The binder covered a mostly helical patch on its target, a protein from commelinid plants with a bifunctional inhibitor/lipid transfer protein/seed storage helical domain. The patch offered methionine, leucine, isoleucine and valine side chains, several tyrosines and a polar rim. The binder, a 93-residue minibinder, met it mainly with its first two helices.

Target sequence: MKMKAITLLCIYTLFCFTTQPPFAAAVTCDVSQLSPCMGPILYGSATPPACCSSLKMQQACFCQYARNPTYSGYVYGSNGRRVASDCKVSLPRC

Starting binder: QAFDVAEAVRLLRASKGNKDDVLFIIEIFKESVRNEYETLAARLARDGDDDDDDERRRELRRLARLYEIAEDAFLKIKRGDGDVDEIVAALQQ

Computed backbone of the complex, before any changes:
């Protein structure tokens, strides 16, 4: 009967779709999210759960970090590889 | 989650003046401060209509100062002029 209700639902559904999760290509890598891993990476301390959570969430960003010499030697060095192993995270080959 | 001043100071003291470690710590801290500043500034611009505006503006000024300290420290360490104890003292003000 009323086309307004159907039209509003379609607009709402389309709006929700367009505001739903961002594209993977739109994910912004933020190296500060690795802050819980700093002690383990720098000094070999125990790997806390917060580090593992951040490492898993930032996994798609590691090749970007590998291109930056300030970070790459820490993330892909011996302590960085140990931390990834503790968290059961695979470091991608770049 | 938040990379606060206390954690940055702890890491800097453990570095024992290792230049690369100090640069890594400062860069990560600087980026964390920038993100916190931008998040708070965006919220203030959207919702900044209440009595808490003065306290939030004070917090924005604190974060801006921390960012400037970290940026200056990064440049000093990179040039070979940096002193970790002075950087720690500046961050703890």
């Amino acid at each position: 009967m009323k086309m307004k209700a159907i039209t509003l639902l379609c607009i709402y559904t389309l709006f929700c779709f367009t505001t739903q999760p961002p594209f993977a290509a739109a994910v912004t890598c933020d190296v500060s999210q690795l802050s819980p891993c700093m002690g383990p990476i720098l000094y070999g301390s125990a790997t806390p759960p917060a580090c593992c959570s951040s490492l898993k969430m930032q996994q798609a960003c590691f090749c970007q970090y590998a291109r930056n010499p300030t970070y790459s030697g820490y993330v892909y060095g011996s302590n960085g590889r140990r931390v990834a192993s503790d968290c059961k995270v695979s470091l991608p080959r770049c | 989650q938040a990379f606060d001043v206390a954690e940055a100071v702890r890491l800097l003291r453990a570095s024992k003046g290792n230049k690369d470690d100090v640069l890594f710590i400062i860069e990560i801290f600087k980026e964390s401060v920038r993100n916190e500043y931008e998040t708070l500034a965006a919220r203030l611009a959207r919702d900044g209509d209440d009595d808490d505006d003065d306290e939030r503006r004070r917090e924005l000024r604190r974060l801006a100062r921390l960012y400037e300290i970290a940026e200056d420290a990064f440049l000093k360490i990179k040039r070979g002029d940096g002193d970790v104890d002075e950087i720690v003292a500046a961050l703890q003000q």

Nothing was tested at the bench: all structures and effects on binding came from computation. Each mutant was built on, and compared with, the parent sequence, meaning the best design up to that point. Its edits were kept only if it became the new parent.

## Phe24Lys, Ile25Leu and Glu31Lys

All three edits lay in the binder's second helix. Phe24 had rested against target Met38, Ile41, Leu42, Tyr71 and Tyr74, Ile25 against Met38 and Leu42, and Glu31 against Val31.

The predicted loss was large, and no reliable bound arrangement emerged. Putting charged lysine among greasy side chains was a plausible cause, though the edits could not be separated.

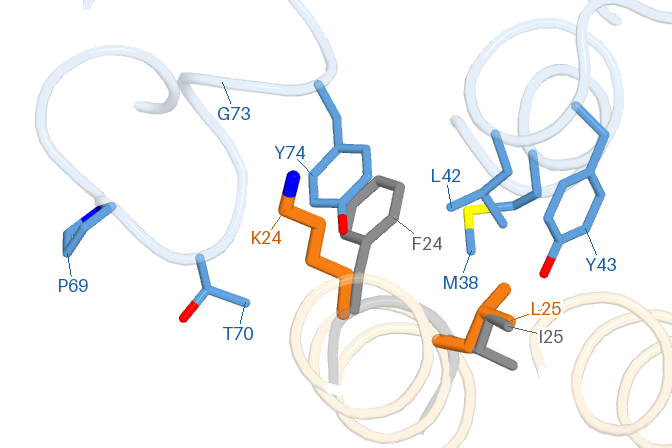
Phe24Lys and Ile25Leu laid onto the parent's pose near target Met38, Leu42 and Tyr74, with old side chains gray, new ones orange and target residues blue. Here and below, any dashes link polar atoms that lie close in one sampled model; the text goes by what most predictions agree on, which may be fewer bonds.

## Asp21Glu and Glu27Asp

Two acids on the second helix traded lengths. Asp21 had touched target Leu42 and hydrogen-bonded to Tyr74, while Glu27 had touched Thr70 and bonded to Tyr71.

The modelled interface deteriorated. Glu21 kept only the backbone bond to target Tyr74, and Asp27 no longer reached Thr70. The binder also shifted, losing backbone bonds from Ser15 and Asp20, which suggested that side-chain length affected how the whole binder sat.

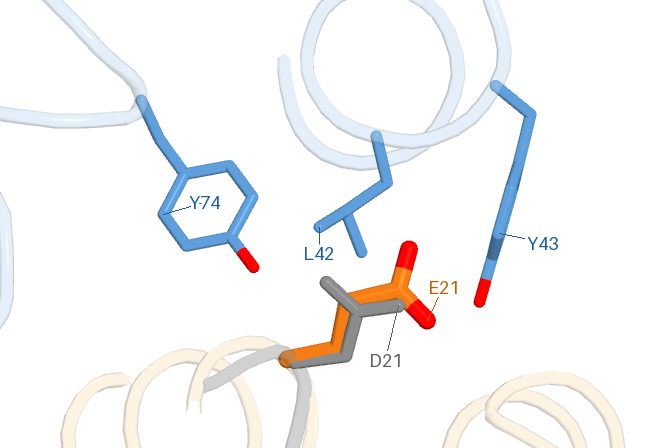
Asp21Glu beside target Leu42, Tyr43 and Tyr74, with the old binder laid onto the new pose.

## Phe3Pro and Ser15Gln

Phe3, in the binder's opening loop, had leaned on target Ser35. Ser15, in the first helix, had made a backbone hydrogen bond to target Tyr43.

This pair was computed to be strongly unfavorable. Pro3 found no lasting contact and Gln15 only grazed target Tyr43. As the binder moved, Leu11 lost its backbone bond to that tyrosine too, so the first helix probably loosened its hold.

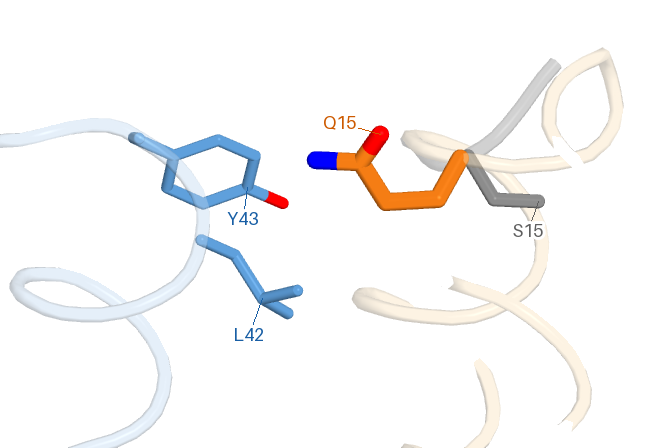
Ser15Gln near target Leu42 and Tyr43, with the old binder laid onto the new pose.

## Ala14Arg and Glu36Arg

Ala14, in the first helix, had touched target Tyr43. Glu36, in the second, had no regular partner on the target.

The edits were predicted to strengthen binding, and the mutant became the parent sequence. Arg14 still lay against target Tyr43 and Arg36 stayed clear, so the contacts gave no obvious explanation. Arginine may have covered more of the ring than alanine could.

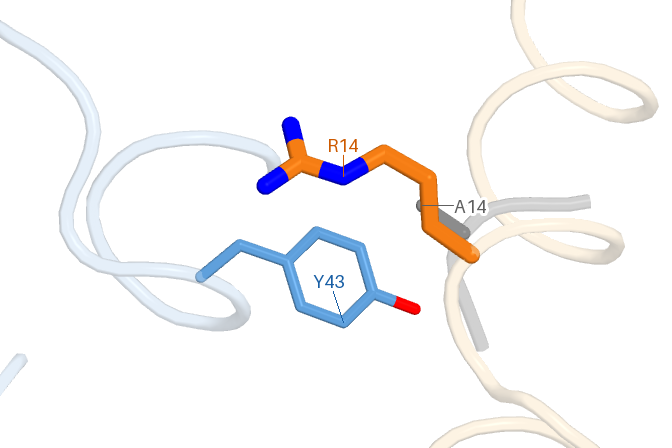
Ala14Arg next to target Tyr43.

## Leu11Val and Glu31Arg

Leu11, in the first helix, had packed against target Met38 and Tyr43, with a backbone bond to the tyrosine. Glu31 had touched target Val31.

A large predicted loss followed. Val11 kept the backbone bond but none of the packing, Arg31 lay against target Ser32, and the binder's Phe24 let go of Ile41 and Leu42. Valine was probably too short, although a positive charge at 31 may also have hurt.

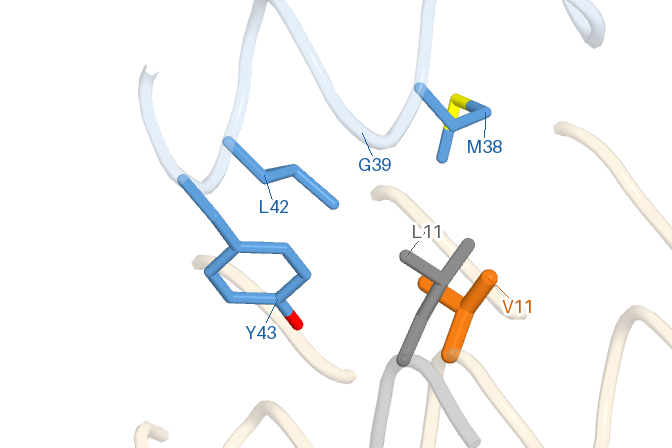
Leu11Val beside target Met38, Leu42 and Tyr43.

## Asp21Arg, Ile28Phe and Glu31Asp

These edits ran along the second helix. Asp21 had engaged target Leu42 and Tyr74, Ile28 had packed against Val31, Ser35, Met38 and Tyr71, and Glu31 had touched Val31.

The modelled interface improved, and all three edits were carried forward. In a shifted pose, Arg21 bonded to the backbone of target Leu42 and lay against Tyr43 and Tyr74. Phe28 extended the packing to Ser32 and Leu34 and made a backbone bond to Tyr71, to which Asp31 also bonded. Wider coverage and new polar links probably helped, but no single edit could be credited.

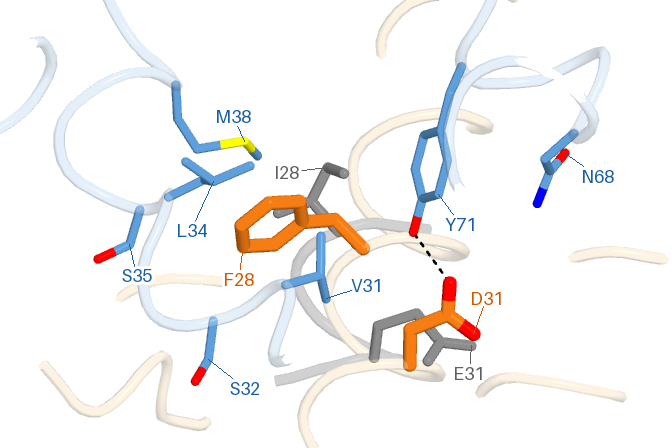
Ile28Phe and Glu31Asp near target Val31, Leu34, Met38 and Tyr71.

## Asn35His and Thr39Arg

Farther along the second helix, Asn35 had touched and hydrogen-bonded to target Asp30, a loop residue. Thr39 had made no consistent contact.

Predicted binding was essentially unchanged, so the parent sequence stayed. His35 touched target Asp30 without the bond, and Arg39 found no partner. That bond at the rim seemed to count for little.

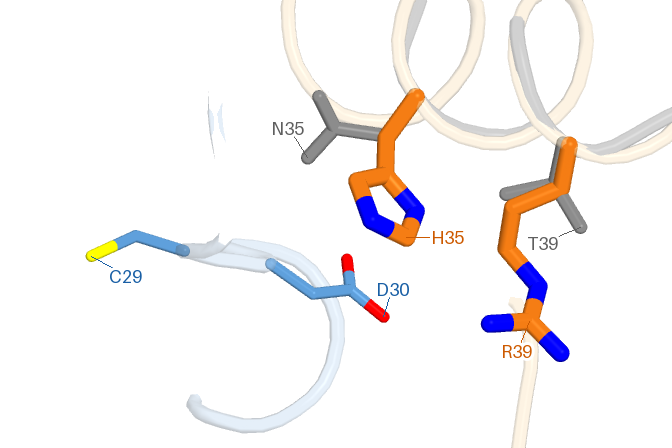
Asn35His and Thr39Arg near target Cys29 and Asp30, with the old binder laid onto the new pose.

## Gln1Ser, Asp20Ser, Glu27Thr and Asn35His

The binder's Gln1 had brushed target Ser32 and Ser35. Asp20 had touched Tyr74, Glu27 had contacted Asn68, Thr70 and Tyr71, and Asn35 had bonded to Asp30.

Together the edits gave a predicted gain and formed the new parent sequence. Ser20 hydrogen-bonded to target Tyr74, while Thr27 kept only the Tyr71 contacts and the binder's Phe24 now reached Thr70. Ser1 remained peripheral, and His35 again touched Asp30. Small, neutral hydroxyl side chains may have suited the tyrosines better than acids, though neither was tried alone.

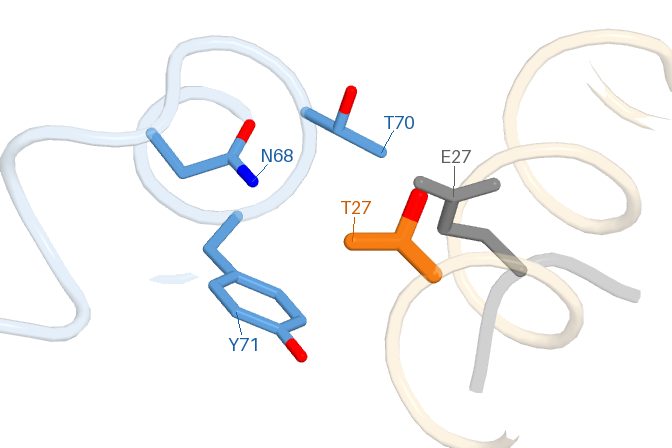
Glu27Thr beside target Asn68, Thr70 and Tyr71.

## Arg34Leu, Glu38Lys, Ala41Leu and Glu68Gln

Three edits lay in the binder's second helix and one in its third. None of the old residues had touched the target consistently.

The modelled interface held about level. The new side chains made no lasting contact either, which likely explained the indifference. The binder's Phe28 lost its backbone bond to target Tyr71 at no evident cost.

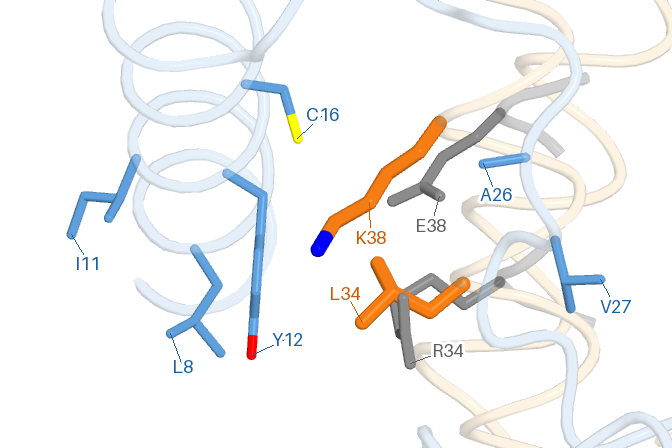
Arg34Leu and Glu38Lys, shown with target Ile11, Tyr12, Ala26 and Val27.

## Arg21Leu and Phe24Leu

Arg21 had spanned target Leu42, Tyr43 and Tyr74. Phe24 had sat among target Met38, Ile41, Leu42, Thr70, Tyr71 and Tyr74.

Binding was predicted to weaken sharply, and the binder could not be placed with confidence. Leucine cannot supply arginine's side-chain hydrogen bonds and has less reach than phenylalanine, so both edits may have contributed.

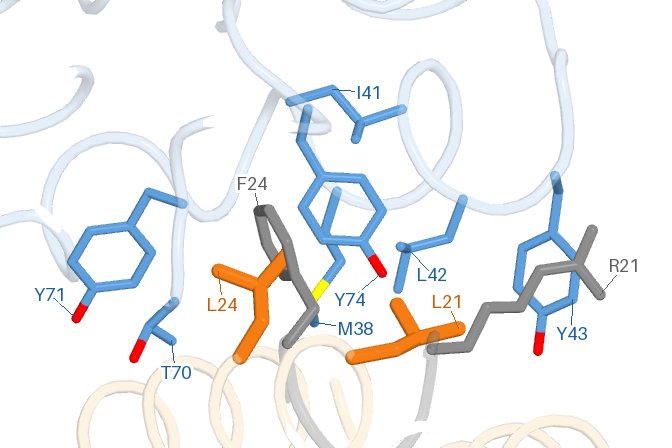
Arg21Leu and Phe24Leu near target Met38, Leu42, Tyr43, Tyr71 and Tyr74.

## Phe24Met, Asp31Gln, Asp72Leu and Leu75Ala

Phe24 had filled the hydrophobic center of the site, and Asp31 had bonded to target Tyr71. Asp72 and Leu75, in the binder's third helix, had no stable target contacts.

The modelled interface deteriorated badly. The binder moved, leaving Met24 against only target Ile41, Leu42 and Tyr74, and Gln31 against Val31. Binder positions 27, 28 and 31 all lost their bonds to Tyr71. That release may have mattered, and the third-helix edits could have disturbed the binder's own fold.

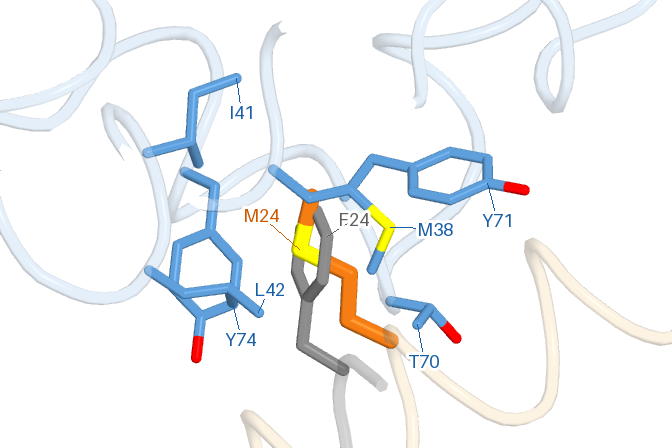
Phe24Met among target Met38, Ile41, Leu42, Tyr71 and Tyr74.

## Ser1Pro, Arg21Asp, Glu38Gln and Glu68Arg

Ser1 had skimmed target Ser32, Gln33 and Ser35, while Arg21 had bonded to the backbone of Leu42 and touched Tyr43 and Tyr74. The binder's Glu38 and Glu68 had no regular partners.

This mutant was computed to be unfavorable. Pro1 only grazed target Ser35. In a shifted pose, Asp21 bonded to Tyr74 but lost the Leu42 backbone bond and the packing on both tyrosines, probably because it lacked arginine's length and hydrogen-bond donors.

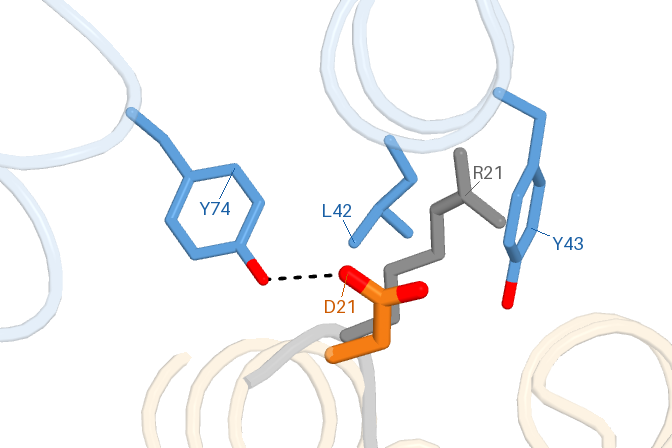
Arg21Asp beside target Leu42, Tyr43 and Tyr74.

## Phe3Met, Leu23Val, Phe24Ala and Ala41Arg

Phe3 had packed against target Ser32, Ser35 and Met38, and Leu23 had brushed Thr70. Phe24 had stretched from target Met38 to Tyr74, while Ala41 had no steady contact.

The predicted loss was severe. The binder shifted, with Ala24 reaching only target Tyr74 and Met3 only Met38. Val23 still grazed Thr70, and Arg41 stayed clear. Replacing a central ring with a methyl group was the likeliest cause.

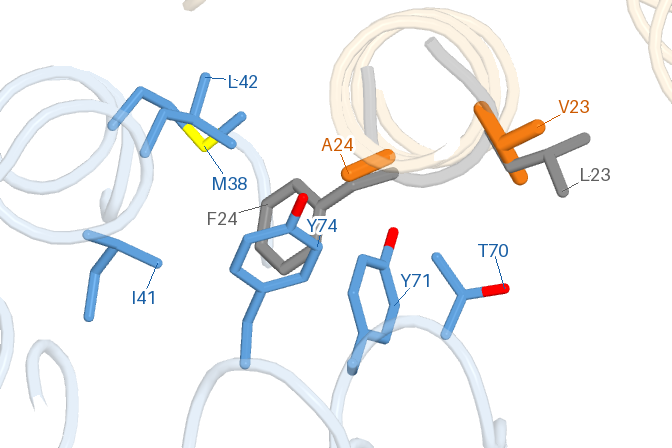
Phe24Ala and Leu23Val near target Met38, Leu42, Thr70 and Tyr74.

## Glu38Gln and Glu68Arg

These two edits returned on their own, at binder positions that had made no lasting target contact.

There was little predicted effect, although the pose shifted and Gln38 met target Phe15. This suggested that the earlier loss in the mutant carrying them came from Arg21Asp or Ser1Pro, more plausibly the former given its contacts.

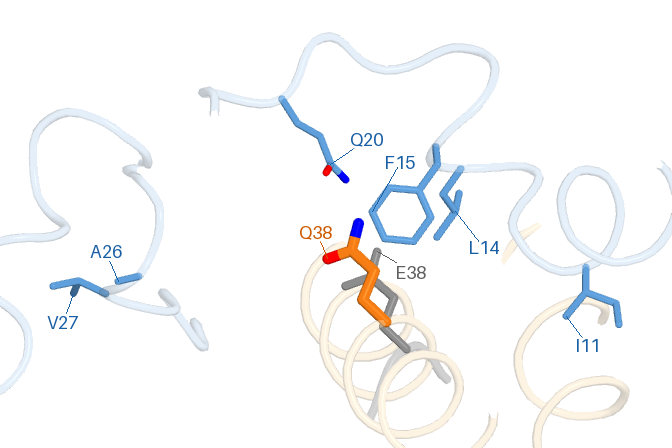
Glu38Gln near target Ile11, Leu14 and Phe15.

## Ala2Val and Phe24Met

Ala2, in the opening loop, had just reached target Ser35. Phe24 again started among the target's central hydrophobic residues and tyrosines.

The mutant was computed to be about neutral and was not kept. Met24 retained all the ring's partners except target Ile41. Val2 stayed marginal, while the binder's Ser1 gained bonds to target Ser32 and Ser35. A long, flexible hydrophobic side chain could apparently stand in for the ring, so the earlier loss with Phe24Met probably depended on its accompanying edits.

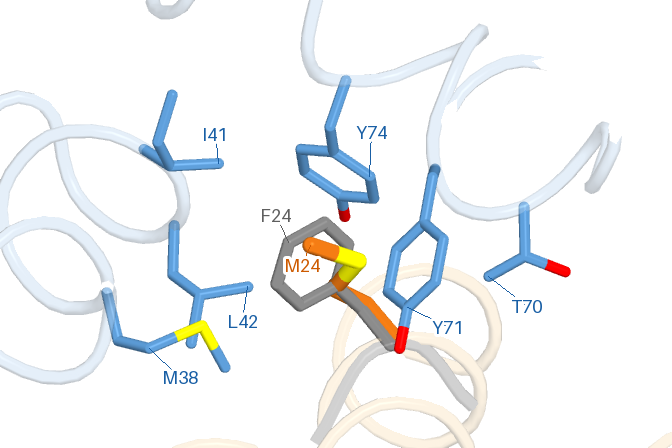
Phe24Met with target Met38, Leu42, Thr70, Tyr71 and Tyr74.

## Ser1Asp, Ser15Arg, Leu23Phe and Ala45Leu

Ser15 had hydrogen-bonded to target Tyr43. Ser1 had lightly touched the area around target Ser35, Leu23 had grazed Thr70, and Ala45 had no regular contact.

The set was computed to be highly unfavorable. Phe23 packed against target Thr70, but Asp1 and Leu45 had no partners. Arg15 touched Tyr43 without bonding, and the binder moved, taking Leu11 off that ring. As with glutamine, a longer side chain at 15 may have unsettled the first helix.

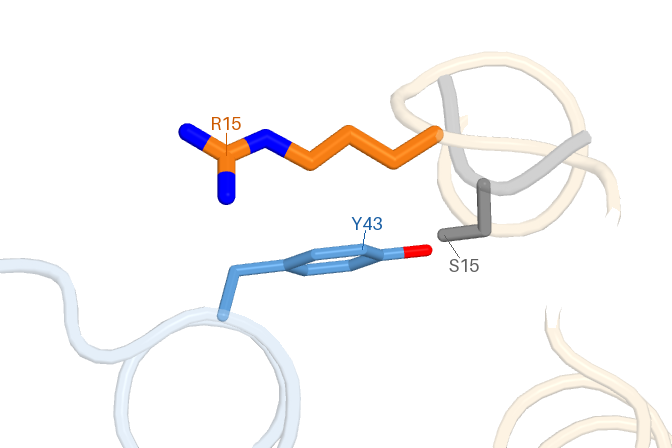
Ser15Arg next to target Tyr43.

## Arg21Leu, Ile25Phe and Tyr67Leu

Arg21 had linked target Leu42 with Tyr43 and Tyr74, and Ile25 had touched Leu42. Tyr67, in the third helix, had stayed off the target.

The edits were predicted to weaken binding. Leu21 kept only target Leu42. Phe25 added Met38, but the binder shifted and its Leu11 lost that same methionine, while Phe3 left Ser32 and Ser35. The extra bulk seemingly did not repay the lost tyrosine contacts.

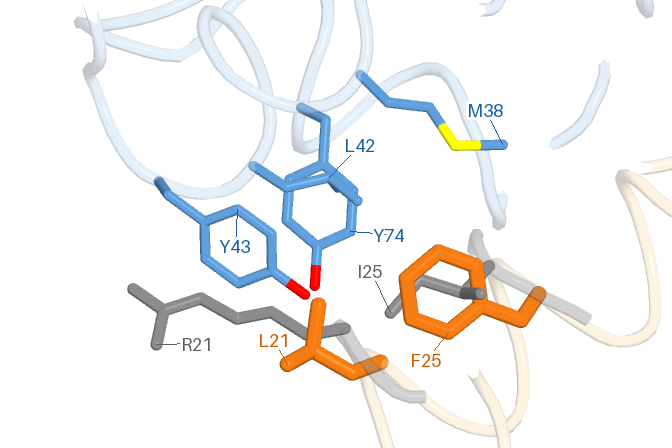
Arg21Leu and Ile25Phe beside target Met38, Leu42, Tyr43 and Tyr74.

## Glu38Asp and Asp72Gln

Neither Glu38, in the binder's second helix, nor Asp72, in its third, had held a target contact.

The modelled interface neither improved nor deteriorated appreciably. Asp38 merely brushed target Phe23 and Gln72 found no partner, consistent with both lying outside the main site.

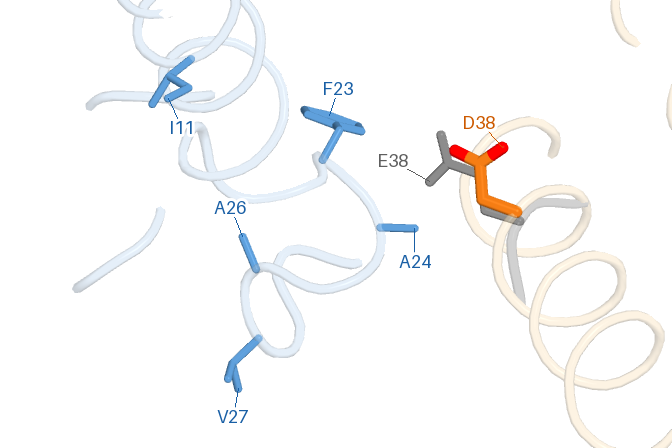
Glu38Asp near target Phe23, Ala24 and Ala26.

## Arg21Trp and Leu75Val

Arg21 had combined packing on target Leu42, Tyr43 and Tyr74 with a bond to the Leu42 backbone. Leu75, in the third helix, had no lasting target contact.

A steep loss was predicted. Trp21 touched the same residues and bonded to target Tyr74, but the Leu42 backbone bond vanished, as did the bond from the binder's Ser15 to Tyr43. Bulk alone seemed unable to replace arginine, though Leu75Val may also have disturbed the binder's fold.

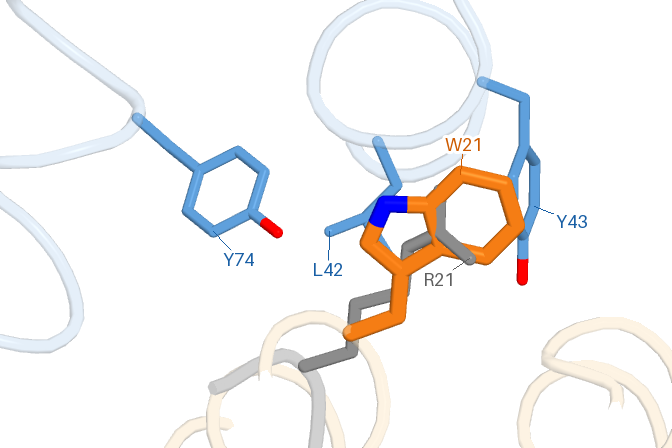
Arg21Trp beside target Leu42, Tyr43 and Tyr74.

## What the predictions favored

The best design carried Gln1Ser, Ala14Arg, Asp20Ser, Asp21Arg, Glu27Thr, Ile28Phe, Glu31Asp, Asn35His and Glu36Arg. Its interface was modelled with confidence, and its predicted binding was far better than that of the start.

Best binder: SAFDVAEAVRLLRRSKGNKSRVLFIITFFKDSVRHRYETLAARLARDGDDDDDDERRRELRRLARLYEIAEDAFLKIKRGDGDVDEIVAALQQ

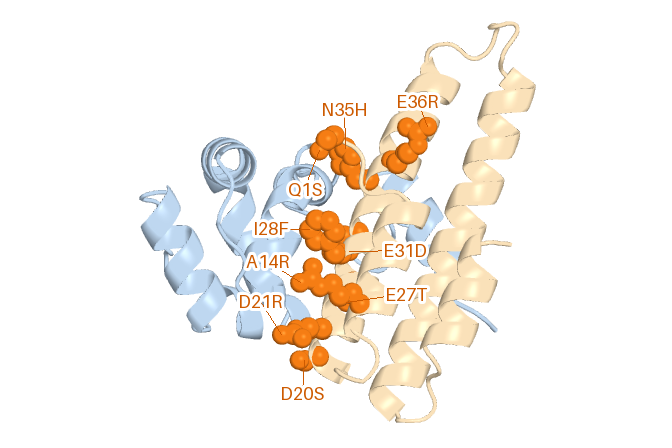
The whole final complex, with the target pale blue, the binder pale orange and side chains that differ from the start as orange spheres.

The predictions favored large hydrophobic side chains over target Met38, Leu42 and Tyr71: phenylalanine at binder positions 24 and 28, supported by Phe3, Leu11 and Ile25. Methionine was tolerated at 24 in one setting.

Around that core, they favored polar partners for the target's tyrosines. The binder's Arg21 reached the backbone of target Leu42 while lying against Tyr43 and Tyr74. Binder Arg14 and Ser15 met Tyr43, Ser20 met Tyr74, and Thr27 and Asp31 met Tyr71. Binder positions 35, 38 and 68 were permissive.

Most edits came in groups, so the warnings rested on inference. The predictions argued against replacing the binder's Arg21, shortening Leu11, enlarging Ser15, putting a positive charge at 31, or placing a tiny or charged side chain at 24.